# Editing a nanobody against MJ0365

The target is the uncharacterized protein MJ0365 of Methanocaldococcus jannaschii.

Target sequence: MAKAIIDIETTGLNPMEHRIVAIGVKLGDRDIILMDESEYYLLVNFWDTVEKEGIEKIIGFNIDFDWQFLKLRSLYHRLKIKHFRKYQGRVDLRQILNGSGGQYRKGTKLVDYCRFLGIDVPEDDANGSEIPELWEKFEEEGDEEAKRKICEHLKRDLERTWELYKILVDCGLIEE

Starting nanobody, numbered sequentially: QLQLVETGGGLVKPGGSLRLSCVVSGFSFSAYTYAWVRQAPGKELEWVSSIMPVPGYTYYEDSVKGRFTISTDNAKNTLYLQMSSLKPEDTAVYYCARSSNGPPRRVSTMTHWGQGTQVTVSS

Folding the sequences together gives this model.
Amino acid sequence: MAKAIIDIETTGLNPMEHRIVAIGVKLGDRDIILMDESEYYLLVNFWDTVEKEGIEKIIGFNIDFDWQFLKLRSLYHRLKIKHFRKYQGRVDLRQILNGSGGQYRKGTKLVDYCRFLGIDVPEDDANGSEIPELWEKFEEEGDEEAKRKICEHLKRDLERTWELYKILVDCGLIEE
Amino acid sequence: QLQLVETGGGLVKPGGSLRLSCVVSGFSFSAYTYAWVRQAPGKELEWVSSIMPVPGYTYYEDSVKGRFTISTDNAKNTLYLQMSSLKPEDTAVYYCARSSNGPPRRVSTMTHWGQGTQVTVSS
């Protein structure tokens, strides 16, 4: 049963109004970074990856956000999806760390837990709120540096999520 | 910079036909939903038709179904509206627009607009 760390970059918080611009898939030591100007082809490639790699579980920090986007944007484009059901198909690291209901430390971010646990987070680390502006620069102006910054942000978050996941497994908070 | 430029408007008799064109400058044309929106004199903007150029899904307001056809030529970055069986109530300024990737039938999801082209259906 293959498990993948999933992270997405979007142009906003509402999947009914905003698009996915990038999807990161981490399979152990291997990263697959999906970016496309067409959200349709981006999602086609993502679902092809899920099938080819036999992915049965997705893991992330606040994975329900990513899942809601993947689900609704795929439906918008009339694409067939694989349903990653809660608990059987999705593992949410934020929910595990925040406790039952996910409401302790409201607003606690991935980077906060990383700093707490000694996972490296540089002081000049970009955050996700910059992604819509970067995408606009790439899309409207052809700014390749903006595209590269999105890609690097995604890669860093995948690695951090993977490091956090390993700690939770090693400490017995997640059973493999 | 993104621009949308409509052409093809004019005066036509009831029952006649017109073809509107909208040339979209910039890249990534096929990555977005496009729409035709019209405004009759003294009225609010009314969504007419939308197309997702890939994979080619189209949407029509009920009053134009069977009379209007939206299409694209992705190689030319061009959006079309073929109008037939025109009626006096189709008289309006017709705008082409690009969506923010929201609901395809809503004027409020349109973020970039052309200047409009006048269509007048009159005997």

All structures and binding outcomes here come from computation, and none has been measured.

## Design 1: S28T/N101G/T111K

Problem: The starting nanobody has no reliable pose, so S28 in CDR1 and N101 and T111 in CDR3 have no assignable contacts. How does S28T/N101G/T111K stack up against it on predicted binding?

Solution: Ahead, and it becomes the incumbent. T28 packs against target E37 and hydrogen-bonds to it through backbone and side chain. The G101 backbone bonds to target R73, while K111 grazes target E136. The new bonds may anchor the loops, though no single edit can take credit.

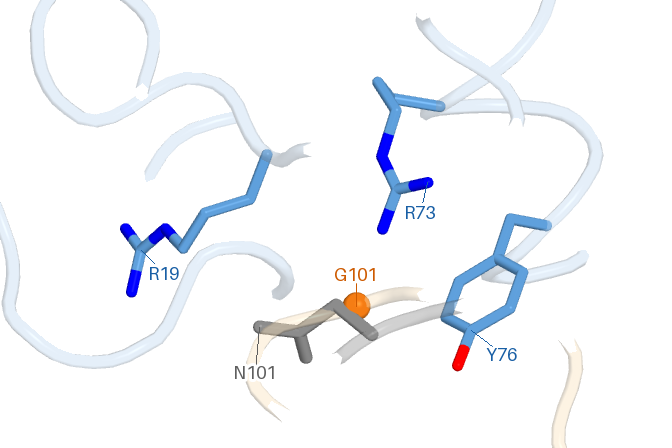
N101G near target R19, R73 and Y76, with the old side chain gray, the new orange and target residues blue. The close-ups each come from a single predicted structure, whose polar contacts are dashed; the text counts only contacts that most of the models share.

## Design 2: T33I/P55T/S100R

Problem: T33 in CDR1 hydrogen-bonds to target Y76, P55 in CDR2 rests on target Y40, and S100 in CDR3 brushes target R19. Does T33I/P55T/S100R improve complementarity?

Solution: Yes, predicted binding improves, and the edits stay. I33 lies against target Y76 and T55 against target Y40. R100 takes over binder R98's salt bridge to target E139, while Y32 and G101 gain hydrogen bonds to target E37 and Y76, respectively. Hydrophobic contact with the tyrosine and the extra bonds plausibly contribute.

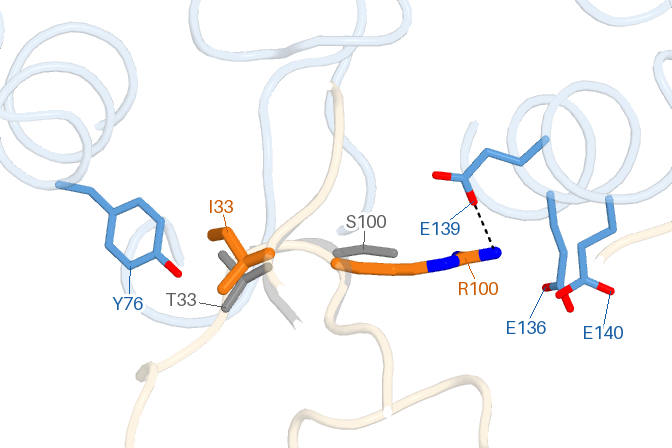
S100R and T33I with target Y76, E136, E139 and E140.

## Design 3: R100S/K111T

Problem: In CDR3, R100 forms a salt bridge with target E139, and K111 with target E136. True or false: R100S/K111T boosts predicted affinity.

Solution: False; it falls sharply, and the incumbent stands. No dependable pose remains. Removing two positive charges that face glutamates probably costs an electrostatic anchor.

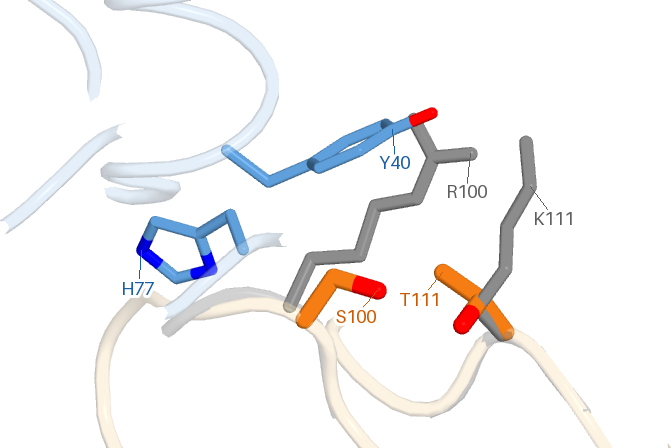
R100S and K111T near target Y40 and H77, with the old binder laid onto the new pose.

## Design 4: G101I/P103H

Problem: In CDR3, the G101 backbone hydrogen-bonds to target R73 and Y76, and P103 skims target M16 and E17. Does G101I/P103H help or harm?

Solution: It greatly harms predicted binding and is dropped. The nanobody can no longer be placed with confidence. Branched isoleucine may crowd the loop, or replacing proline may change its shape.

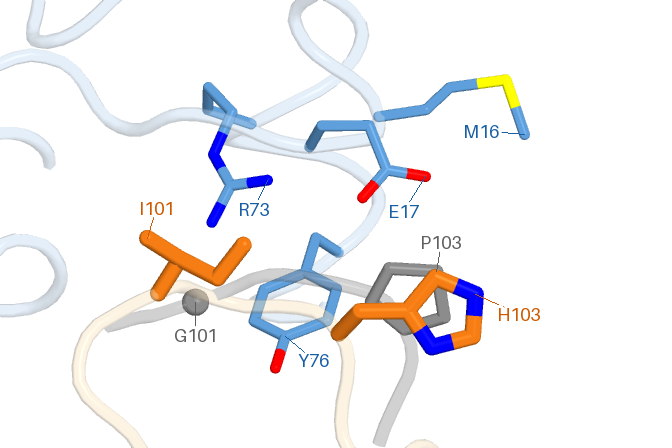
G101I and P103H with target M16, E17, R73 and Y76.

## Design 5: V54P/S99N

Problem: V54 in CDR2 sits against target Y40 and Y41, while S99 in CDR3 makes no lasting contact. Where does V54P/S99N stand against the incumbent?

Solution: Ahead on predicted binding, so both edits carry forward. P54 keeps both tyrosine contacts, and N99 just reaches target Y76. R98 regains its bridge to target E139, although K111 loses its bridge to target E136 and F27 leaves target E139 and E140. Proline may stiffen CDR2 in a shape that suits the aromatic pair.

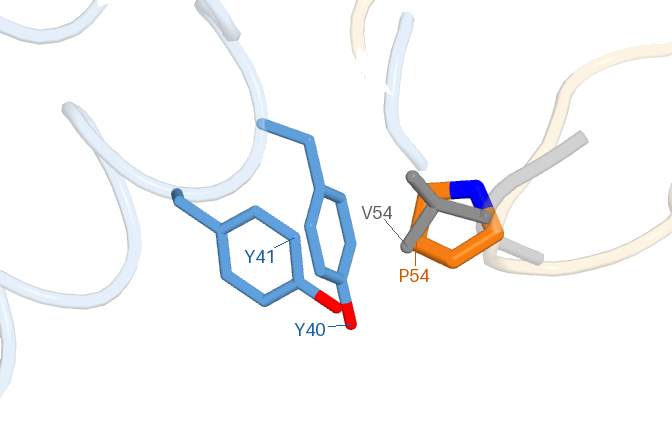
V54P with target Y40 and Y41.

## Design 6: T28Y/P104W/H112R

Problem: T28 hydrogen-bonds to target E37. In CDR3, P104 grazes target Y76, and H112 packs and hydrogen-bonds with target E140. Does T28Y/P104W/H112R make a better fit?

Solution: No, predicted binding is far worse, and the incumbent stays. Y28 meets target E37 and F138, W104 meets target Y76, and R112 bridges to target E136 and E140. Yet binder positions 28 and 32 both lose hydrogen bonds to target E37, and M52 leaves target Y76. Those losses may outweigh what the bulkier residues add.

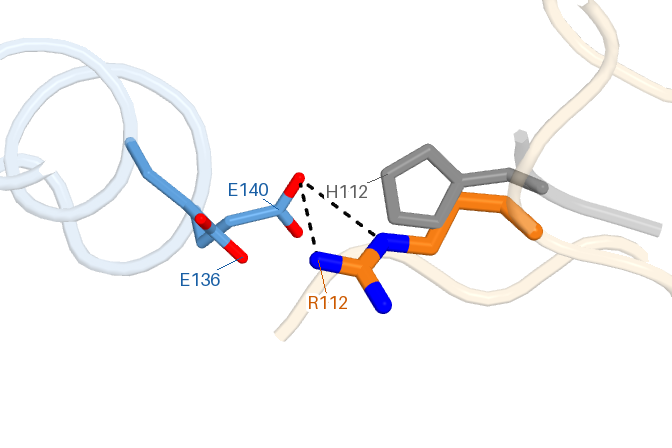
H112R with target E136 and E140.

## Design 7: N99S/G101N

Problem: N99 lightly touches target Y76, and the G101 backbone bonds to target R73. True or false: N99S/G101N raises expected affinity.

Solution: False; it stays about level, and neither edit is kept. S99 has no stable partner. N101 preserves the backbone bond and adds packing with target H18 and R19, so that bond apparently does not require glycine.

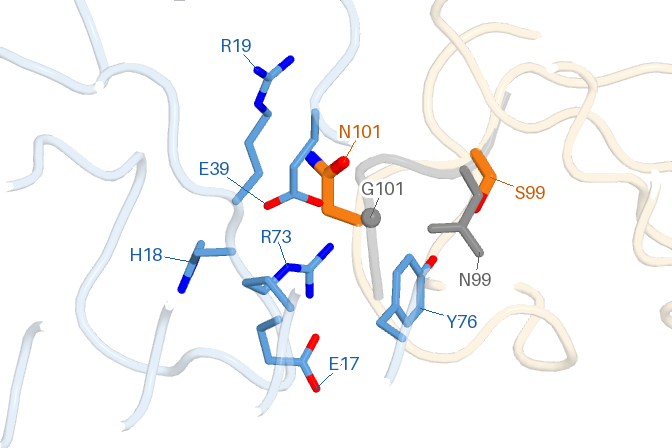
G101N and N99S with target E17, H18, R19, E39, R73 and Y76.

## Design 8: K111S

Problem: K111 now forms salt bridges with target E139 and E140. Put plainly, does K111S help or harm?

Solution: It slightly harms predicted binding, so lysine remains. S111 makes no persistent contact. The cost may be small because exposed salt bridges compete with water and other binder residues also engage this acidic patch.

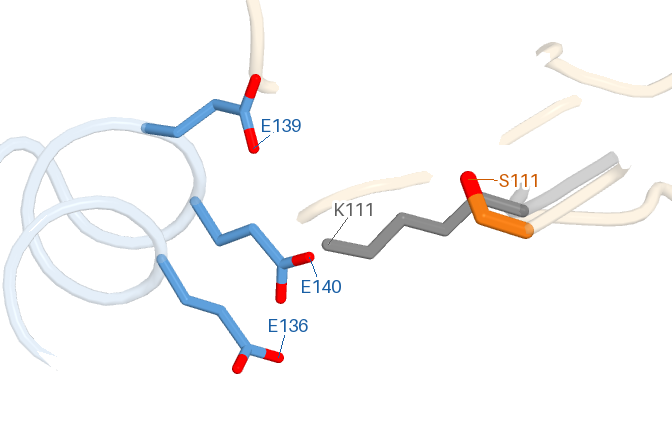
K111S with target E136, E139 and E140.

## Design 9: Y57I

Problem: Y57 in CDR2 leans on target R78. How does Y57I compare with the incumbent on modelled binding?

Solution: Roughly level, and tyrosine stays. I57 still meets target R78, suggesting that this contact needs no aromatic ring. Elsewhere, M52 gains target H77, while Y32 loses target E139 and P54 loses target Y41.

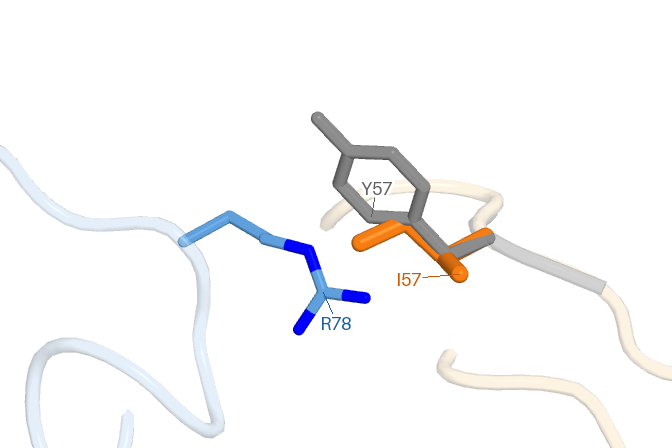
Y57I with target R78.

## Design 10: T109S

Problem: T109 in CDR3 makes only glancing contact with target E17. Does T109S improve complementarity?

Solution: Predicted binding improves slightly, giving a new incumbent. S109 has no consistent target partner, so the contacts do not explain the gain.

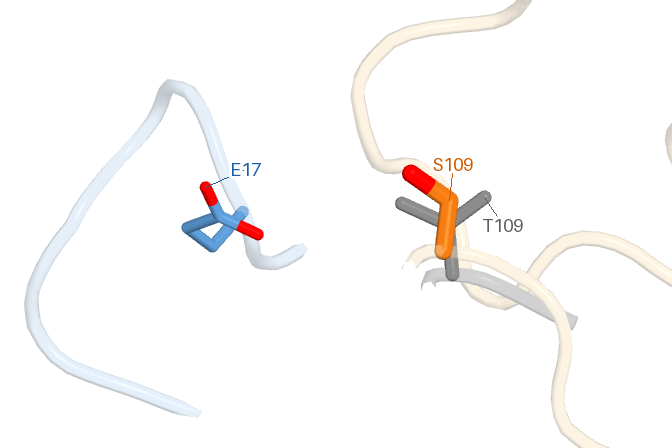
T109S with target E17.

## Design 11: T28S/M52K/P54V

Problem: T28 bonds to target E37 through backbone and side chain. In CDR2, M52 rests on target Y76, and P54 on target Y40 and Y41. True or false: T28S/M52K/P54V strengthens predicted binding.

Solution: False; it weakens greatly, and the edits are discarded. S28 keeps only the backbone bond, K52 trades packing for a bond to the backbone of target Y76, and V54 touches only target Y40. Y32 also loses its bond to target E37. Valine served at 54 in earlier incumbents, so the new charge or the thinner E37 network may matter more.

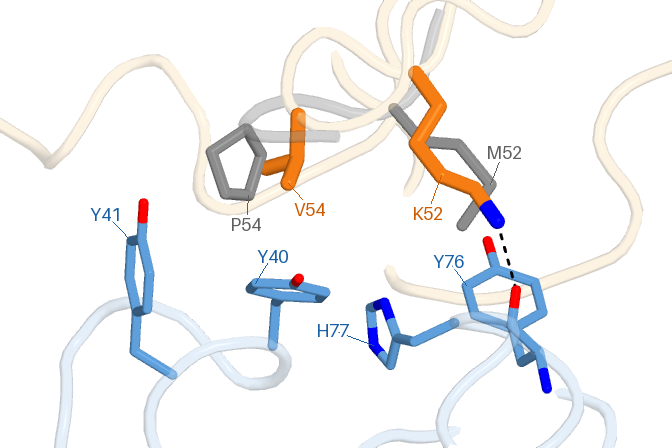
M52K and P54V with target Y40, Y41, Y76 and H77.

## Design 12: F27H

Problem: F27 in CDR1 scarcely reaches target E37. Is F27H a help or a harm?

Solution: It helps predicted binding and joins the incumbent. H27 only brushes target E37, F138 and G142, but framework L2 gains a backbone-to-backbone hydrogen bond with target E140. The smaller, more polar ring may let the nanobody's N-terminus settle there, offsetting the lost links from Y32 to target E139 and from K111 to target E140.

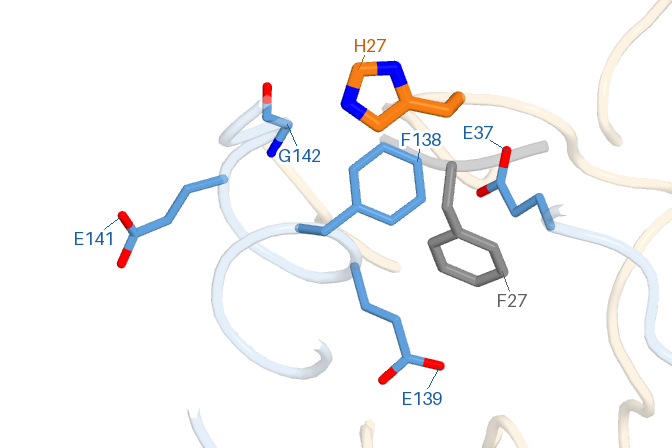
F27H with target E37, F138, E139, E141 and G142.

## Design 13: H27I/P54K/T55M

Problem: H27 skims target E37, F138 and G142, P54 lies against target Y40 and Y41, and T55 against target Y40. How does H27I/P54K/T55M stack up?

Solution: Behind the incumbent on predicted binding, so it is set aside. K54 retains both tyrosines and hydrogen-bonds to target Y41, but I27 merely grazes target E139, and M55 target Y40. L2 loses its hold on target E140, which may account for part of the decline.

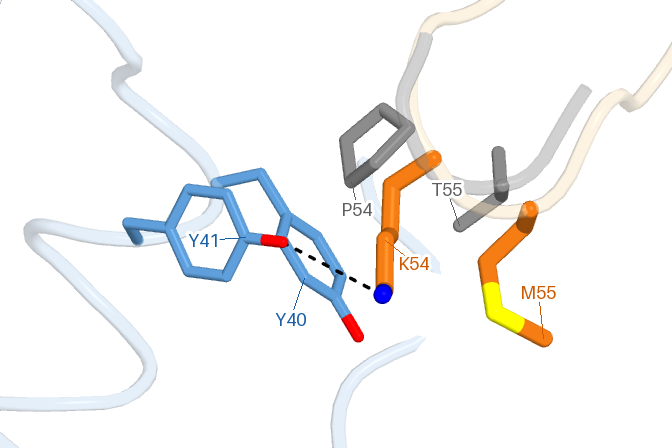
P54K and T55M with target Y40 and Y41.

## Design 14: A31K/G102E/P103Y

Problem: A31 in CDR1 nestles against target E37 and S38. In CDR3, the G102 backbone bonds to target Y76, and P103 brushes target M16 and E17. Does A31K/G102E/P103Y improve the fit?

Solution: No, predicted binding is much worse, and the incumbent holds. No credible pose emerges. All three side chains grow, so crowding is a likely cause, though their effects cannot be separated.

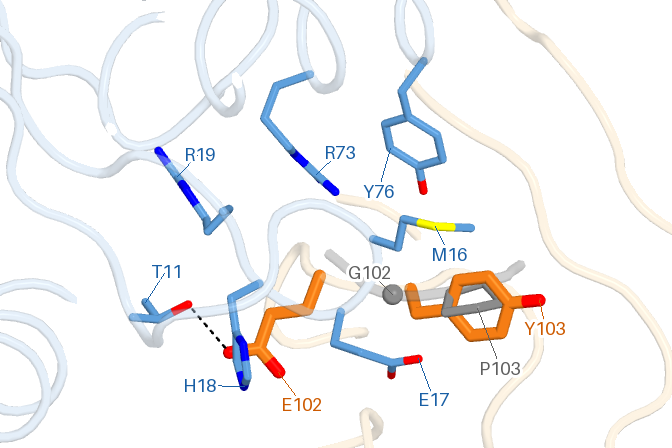
G102E and P103Y with target T11, M16, E17, H18, R19, R73 and Y76.

## Design 15: P54K

Problem: P54 contacts target Y40 and Y41. True or false: P54K alone boosts predicted affinity.

Solution: False; it drops steeply, and proline stays. K54 touches both tyrosines and bonds to target Y41, but L2 loses target E140 and A31 loses target E37. Flexible, charged lysine may shift how the whole nanobody sits. The contacts leave unclear why it costs more alone than in design 13.

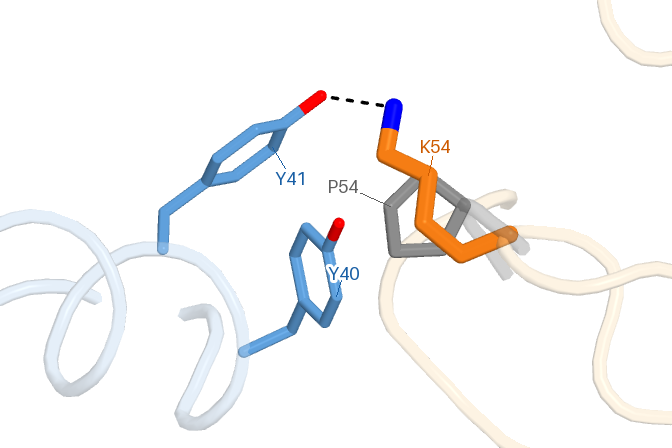
P54K with target Y40 and Y41.

## What the target wants

The best design overall is design 12, predicted to bind far better than the start. It carries F27H/S28T/T33I/V54P/P55T/S99N/S100R/N101G/T109S/T111K.

Final sequence: QLQLVETGGGLVKPGGSLRLSCVVSGHTFSAYIYAWVRQAPGKELEWVSSIMPPTGYTYYEDSVKGRFTISTDNAKNTLYLQMSSLKPEDTAVYYCARNRGGPPRRVSSMKHWGQGTQVTVSS

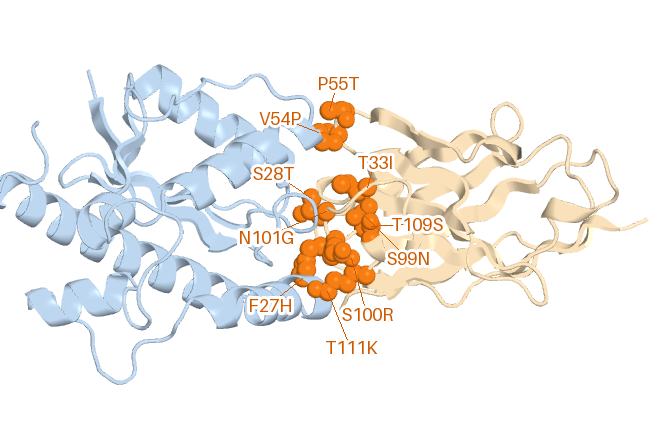
The final complex, with the target pale blue, the binder pale orange and side chains that differ from the start as orange spheres.

The predictions favor hydrogen-bonding side chains around target E37, supplied by binder T28 and Y32 beside a small A31. On the target's tyrosines they favor uncharged packing: binder I33 and M52 on Y76, P54 on Y40 and Y41, and T55 on Y40. The backbones of binder G101 and G102 hold target R73 and Y76, with asparagine tolerated at 101.

The target's other interface glutamates suit positive or polar partners. In the final model, binder R100 and R106 pair with target E17, K111 pairs with target E136, and H112 and the L2 backbone bond to target E140, the latter apparently helped by H27.

The predictions disfavor lysine at 54, removing the charges at 100 and 111 together, and combinations that put bulky residues into binder positions 101 to 104. Added contacts do not rescue the designs that lose hydrogen bonds to target E37 or the L2 hold on target E140.